Fitting a minibinder to the DNA-binding fold of a LysR-type protein

The surface our binder covers is mostly helix, bordered by loops, and it mixes exposed aromatic rings with positively charged side chains. It belongs to an HTH LysR-type domain-containing protein from an unclassified Candidatus Bathyarchaeota archaeon. All the structures and effects here are model predictions, untested by experiment.

The target sequence: MRPRYKVWFETEEGYVLGPGTFNLLKMIERKGSLRLAAESLGMSYRYAWGLLKKVERHIGRPILRTFKGGSHGGGGATLTEEGRWLLEEYSKIMEAFSKISEEYEKTVGIKGGGT

The starting binder, 75 residues long: SSKDFDRLFDALEASGLSKEEQKEVFIKAIEWKENGYSAEEAEKAFRDYKKKKLPNISKEDFQAILEYLLKIFEQ

In silico complex, binder last:
Amino acid sequence: MRPRYKVWFETEEGYVLGPGTFNLLKMIERKGSLRLAAESLGMSYRYAWGLLKKVERHIGRPILRTFKGGSHGGGGATLTEEGRWLLEEYSKIMEAFSKISEEYEKTVGIKGGGT
Amino acid sequence: SSKDFDRLFDALEASGLSKEEQKEVFIKAIEWKENGYSAEEAEKAFRDYKKKKLPNISKEDFQAILEYLLKIFEQ
């Protein structure tokens, strides 16, 4: 038996950032495009856009910077400083819980598999 | 699913709501879904939102949008 956990950030106004938006931000960083990131995650563009706009509404700052494409005419996107900060903060919390889970498995998992 | 959100957005675009009002309702629907609302809770929240922020929405537009909103929460 091992512990499971979910991480989300919220304010008094509600849910702000959870696993879905975290994965979307990571994918934007990898793909350089909201549309390509959404496609890779099986999300529609409108839904991915809505997730990010909802976060921006809650924090009062842009998290995505968009720009017109180059020679291909497609648009691109990068994270703002605030978007990067959210990604890093979420990752830090995930790492902390991963360490707690590891410590639990060292004590309980060994006993469960012992004698 | 994101397809249900796309259908909601299409209903918003077909309504008499301004583009800003359409975006706000769409963002609210995402927020309610993320906060784990039931269909009943989402309907109540949308009716409350209408009273405060959409006083001039037609009954026809409200009902059409509500229909697609509830499909998001029926699962």

The binder's first helix lies against the target's Ser44, Arg46 and Tyr47. Its second runs past the target's Trp49, Gly50, Lys53, Lys54 and Arg57 and reaches Tyr15. Every change is to the binder, and each variant is built on and compared with the best design so far, the template.

We begin in the second helix with Glu31Asp and Glu34Gln, a variant predicted to bind more tightly. Glu31 only rested against the target's Lys54, whereas the shorter aspartate also forms a salt bridge with it. Gln34 trades its own bridge to that lysine for a hydrogen bond and stays against Tyr15. The charge pairing may be better placed now, though we cannot credit either change alone. Both enter the template.

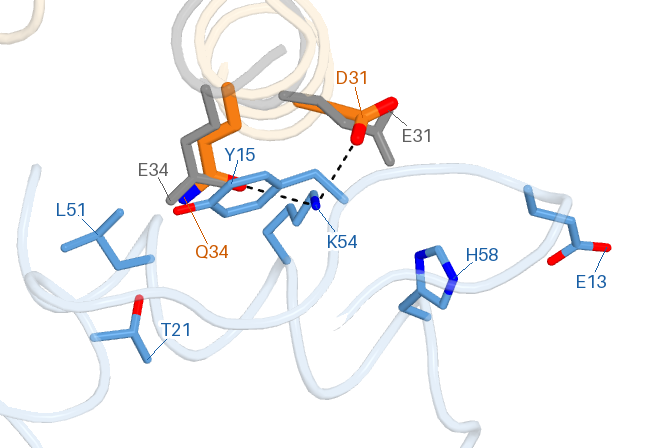
Glu31Asp and Glu34Gln near the target's Tyr15 and Lys54, with old side chains gray, new ones orange and target residues blue. Each close-up shows one of several predicted models, with close polar atoms joined by dashes; the text follows the consensus of the predictions, so the two can differ.

With Asp10Ser and Asp31Asn, we expect a weaker binder. Ser10 gives up the salt bridge to the target's Arg46, and the binder's Asp6 and Glu13 lose theirs too. Asn31 keeps a hydrogen bond to Lys54 but has no charge. Removing two acids from a basic site is the likely cost.

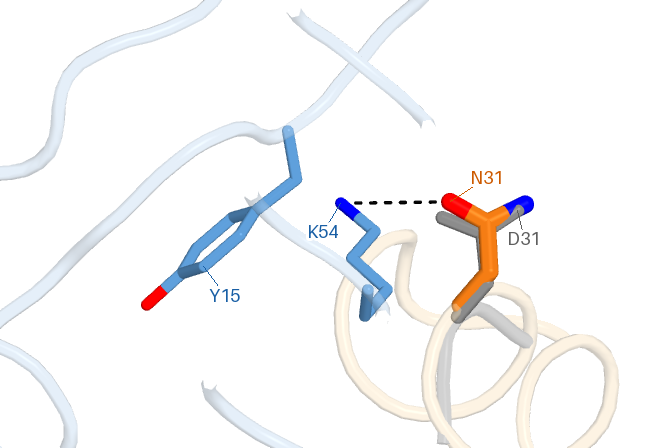
Asp31Asn beside the target's Tyr15 and Lys54.

Asp10Glu with Gln34Ile is predicted to impair binding severely. Glu10 keeps the charge yet no longer holds the target's Arg46, so length may matter. Ile34 touches Tyr15 and Lys54 but cannot hydrogen-bond to the lysine, and the binder's Phe26 and Ile27 slip off Tyr47 and Trp49, respectively.

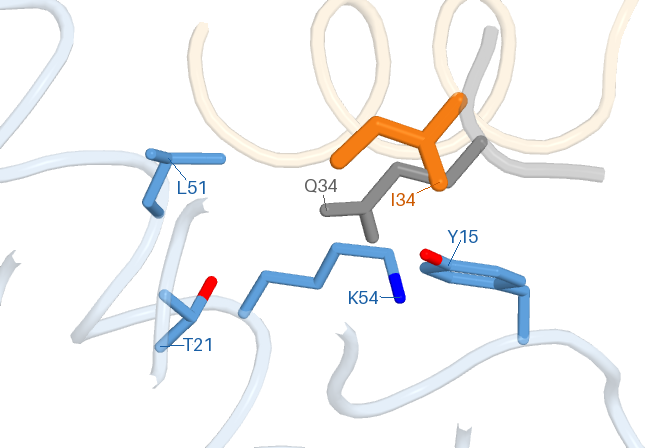
Gln34Ile among the target's Tyr15, Thr21, Leu51 and Lys54.

For Lys28Asn and Glu40Ala, the predicted effect is positive. Lys28 had no lasting contact, while Asn28 hydrogen-bonds to the target's Arg57, which also gains a salt bridge from the binder's Asp31. Removing a positive charge near an arginine plausibly helps. Position 40, in the third helix, stays off the interface, although its contribution cannot be separated out. The template takes both changes.

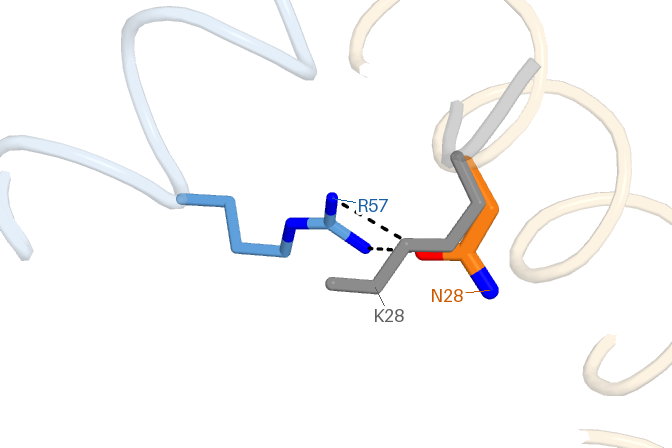
Lys28Asn next to the target's Arg57.

Glu24Asn and Ile27Thr make the design less likely to bind, by the model. Asn24 merely grazes the target's Arg57, where glutamate made a salt bridge. Ile27 lay against Trp49, Lys53, Lys54 and Arg57; the smaller threonine hydrogen-bonds to the arginine but leaves the tryptophan. The binder's Asp31 also loses its bridge to Lys54.

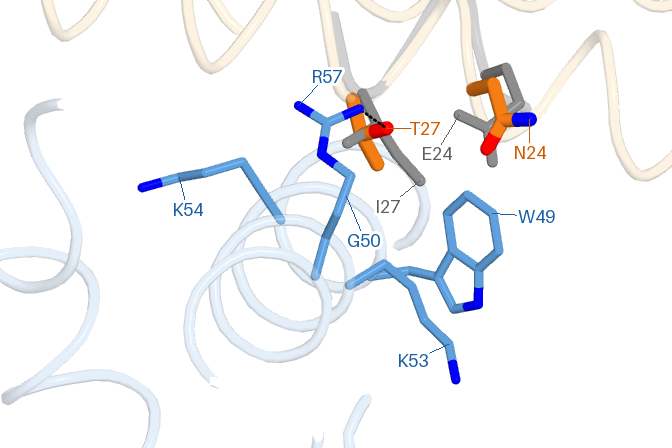
Glu24Asn and Ile27Thr facing the target's Trp49, Lys53, Lys54 and Arg57.

Combine Phe26Lys with Asp31Glu, and predicted binding is far weaker. The model can no longer place the binder reliably. Phe26 covered the target's Arg46, Tyr47, Trp49 and Gly50, where glycine leaves room for a ring, and Asp31 bridged Lys54 and Arg57. Since the starting design tolerated Glu31, the lysine is the stronger suspect.

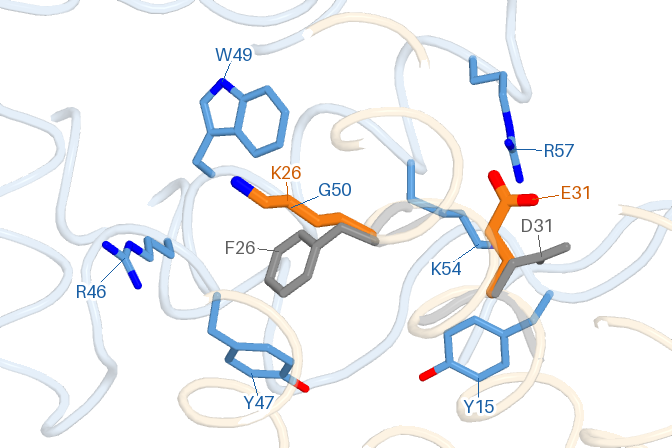
Phe26Lys and Asp31Glu, laid onto the template's pose, near the target's Tyr47, Trp49, Gly50 and Lys54.

Glu13Asp with Ile27Lys is expected to be a much weaker binder, with no dependable docking arrangement. Shortening the binder's Glu13 could strain its salt bridge to the target's Arg46, and Lys27 would put a positive charge among Lys53, Lys54 and Arg57.

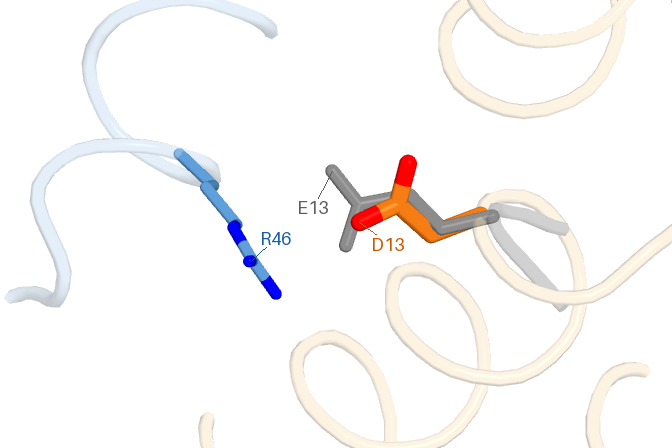
Glu13Asp, laid onto the template's pose, beside the target's Arg46.

Pairing Glu13Asp with Ile27Phe has a strongly negative predicted effect, and the placement is again uncertain. Phenylalanine is hydrophobic but may be too bulky for isoleucine's seat by the target's Trp49. Because this variant and the previous one share Glu13Asp, we cannot pin either loss on position 27.

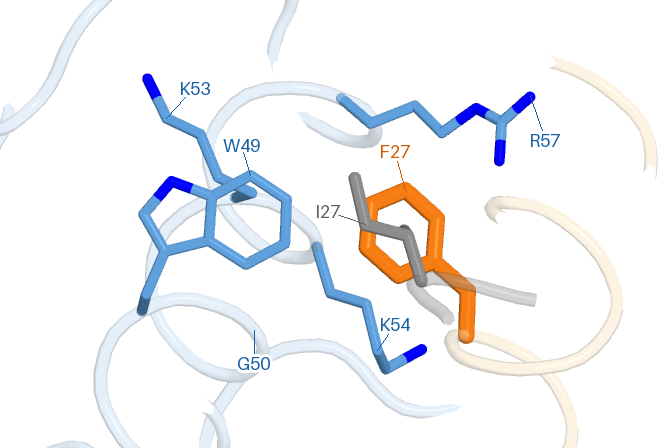
Ile27Phe by the target's Trp49, Gly50, Lys53 and Lys54.

Ile27Glu and Asn28Asp are predicted to bind far more weakly. Acids might seem to suit the target's Lys53, Lys54 and Arg57, yet no convincing complex emerges. Perhaps isoleucine's nonpolar contact matters more than charge, or the acids crowd the binder's Glu24 and Asp31.

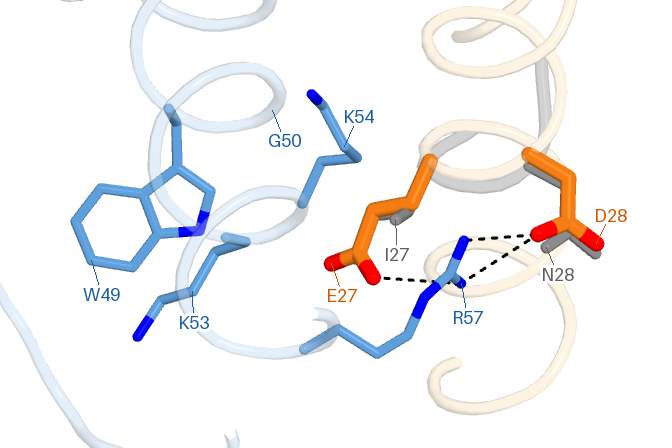
Ile27Glu and Asn28Asp opposite the target's Trp49, Lys53, Lys54 and Arg57.

Next come Glu24Lys and Ile30His, predicted to impair binding greatly. Lys24 replaces a salt bridge to the target's Arg57 with a like charge that hardly reaches it. His30 keeps isoleucine's contacts with Tyr47, Gly50 and Lys54 and adds Leu51, but its polar ring may fit poorly. The binder's Phe26 loses Tyr47, and Asp31 its bridge to Lys54.

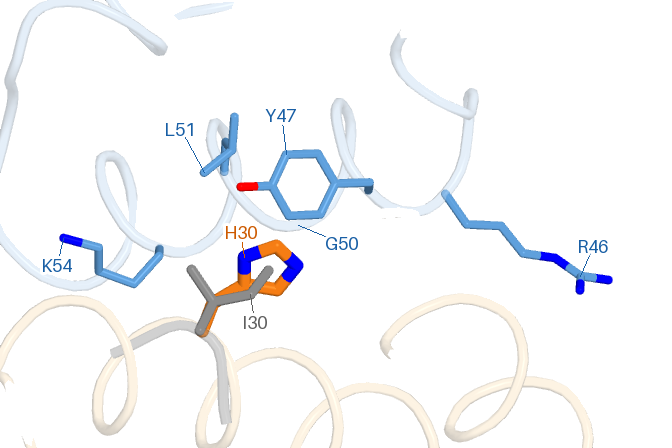
Ile30His against the target's Tyr47, Gly50, Leu51 and Lys54.

By the model, Phe9Arg with Asn28Asp is much less likely to bind, and its position on the target is unresolved. Phe9 rested on the target's Arg46, which another arginine could repel. Asp28 alters a hydrogen-bond partner of Arg57 and appeared in an earlier loss, so it may share the blame.

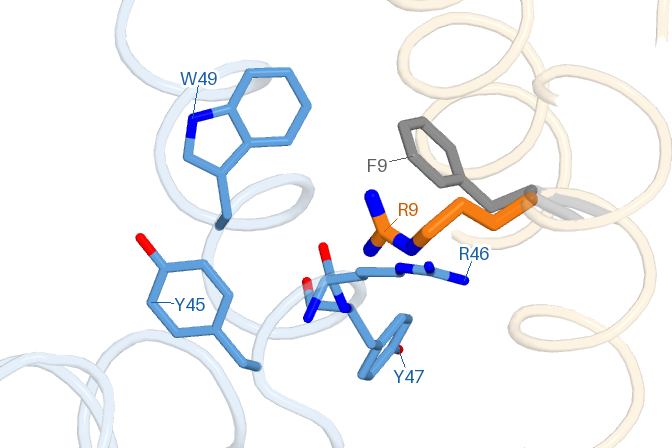
Phe9Arg, laid onto the template's pose, near the target's Arg46, Tyr47 and Trp49.

Phe5Glu and Asn35Thr give what we expect to be a far weaker binder, without a trustworthy pose. Glutamate removes the ring that lay against the target's Tyr47, while threonine may be too short to keep Asn35's hydrogen bond to the Tyr15 backbone.

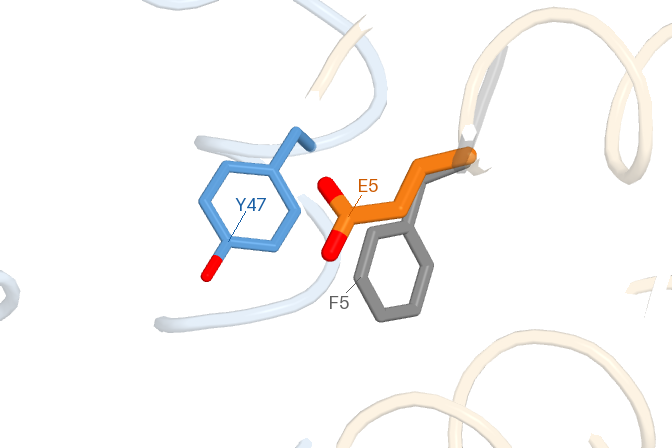
Phe5Glu, laid onto the template's pose, beside the target's Tyr47.

The predicted effect of Ser2Phe and Asp6Asn is sharply negative. Phe2 keeps serine's contact with the target's Tyr47 and adds Gly42 and Met43, while Asn6 preserves the hydrogen bond to Ser44. These contacts do not explain the drop, though losing a negative charge near Arg46 might contribute.

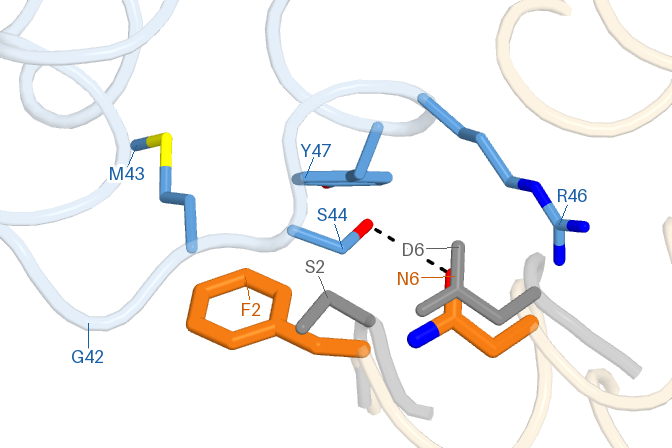
Ser2Phe and Asp6Asn along the target's Gly42, Met43, Ser44, Arg46 and Tyr47.

Asp6Asn alongside Asp31Phe is predicted to bind much more weakly. Asn6 still hydrogen-bonds to the target's Ser44. Phe31 touches the target's Glu13, Lys54 and His58 but sacrifices aspartate's salt bridges. The binder's Phe26 leaves Trp49 and Gly50, and Ile27 leaves Arg57, suggesting that the new ring displaces the helix.

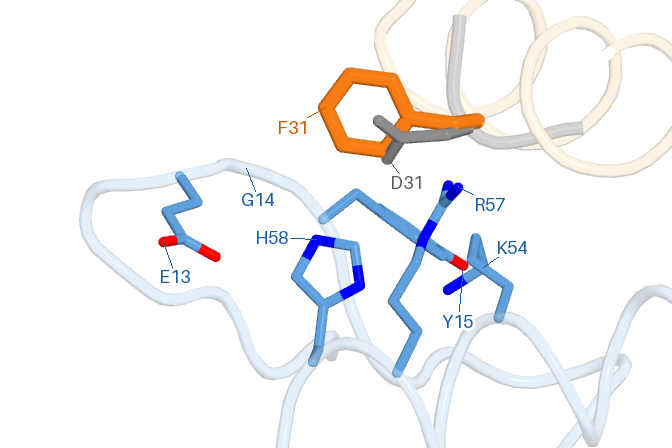
Asp31Phe among the target's Glu13, Lys54, Arg57 and His58.

With Asp10Trp and Asn28His, binding becomes far less likely by the model, which settles on no clear complex. Tryptophan cannot replace the salt bridge to the target's Arg46, and histidine may disturb the hydrogen bond to Arg57. Both add bulk as well.

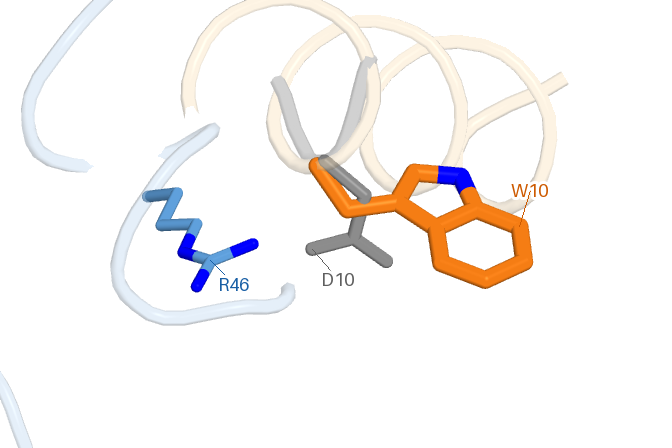
Asp10Trp, laid onto the template's pose, next to the target's Arg46.

Lys23Trp and Asp31Gln leave predicted binding about the same. Trp23 keeps lysine's contact with the target's Trp49 and adds Arg46, although the binder's Phe26 and Ile27 lose Trp49. Gln31 exchanges salt bridges for hydrogen bonds to His58 and the Tyr15 backbone. Gains and losses may cancel, and the template stays unchanged.

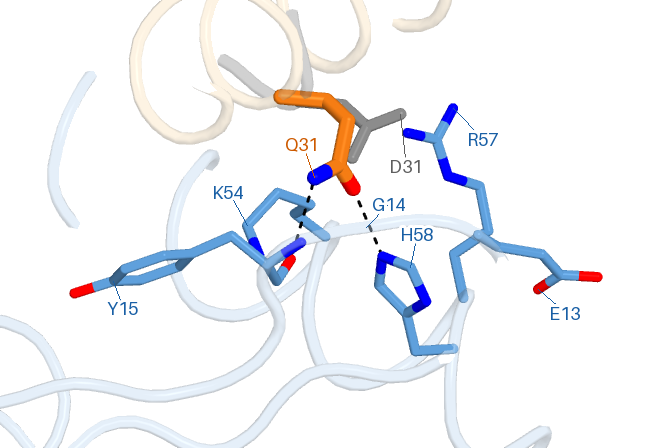
Asp31Gln near the target's Tyr15, Lys54, Arg57 and His58.

Phe9Ile with Phe26Met is expected to be a weaker binder. Ile9 still meets the target's Arg46, but Met26 retains only Trp49, and the binder's Asp31 loses its bridge to Arg57. A flexible chain seems to cover this patch less well than a ring.

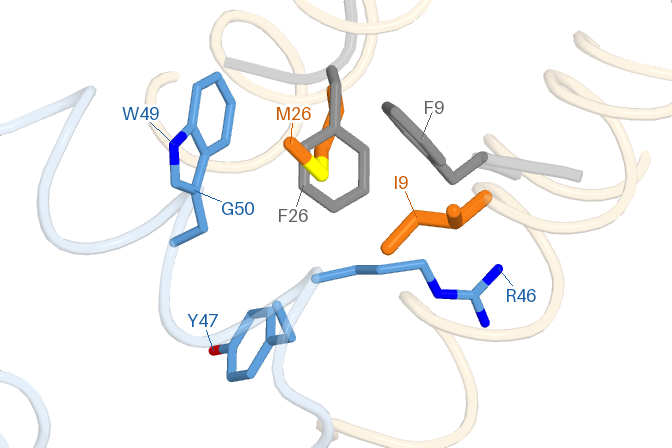
Phe9Ile and Phe26Met over the target's Arg46, Tyr47, Trp49 and Gly50.

The best design overall carries Lys28Asn, Glu31Asp, Glu34Gln and Glu40Ala, and is predicted to bind far more tightly than the start, with a confidently modelled interface.

Its sequence: SSKDFDRLFDALEASGLSKEEQKEVFINAIDWKQNGYSAAEAEKAFRDYKKKKLPNISKEDFQAILEYLLKIFEQ

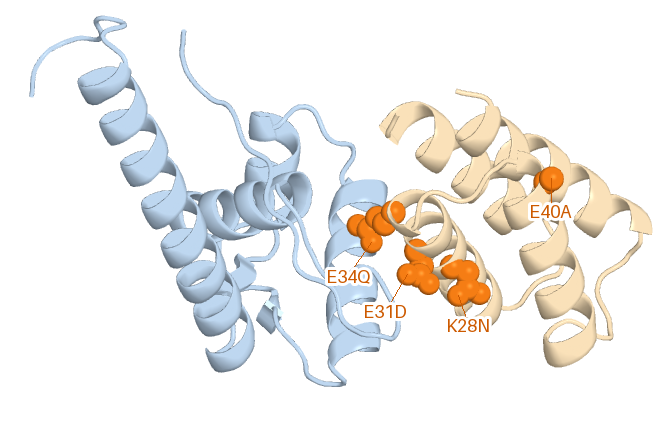
The final complex, with the target pale blue, the binder pale orange and side chains that differ from the start as orange spheres.

So what does this target want? Because the changes came in pairs, the lessons for single positions are inferences. The predictions favor a hydrophobic center on the binder, with Phe26, Ile27 and Ile30 over the target's helix around Gly50, flanked by Phe5 on Tyr47 and Phe9 on Arg46.

Around that center, they favor acids of the right length: the binder's Asp10 and Glu13 for Arg46, Glu24 for Arg57, and Asp31 for Lys54 and Arg57, though glutamine at 31 is tolerated alongside Trp23. Hydrogen bonds complete the rim, from the binder's Asp6 to Ser44, Asn28 to Arg57, Gln34 to Lys54 and Asn35 to the Tyr15 backbone. The predictions argue against charged or polar residues in the center, positive charges facing the target's arginines, and bulky hydrophobic replacements for the acids, even when those touch more of the target.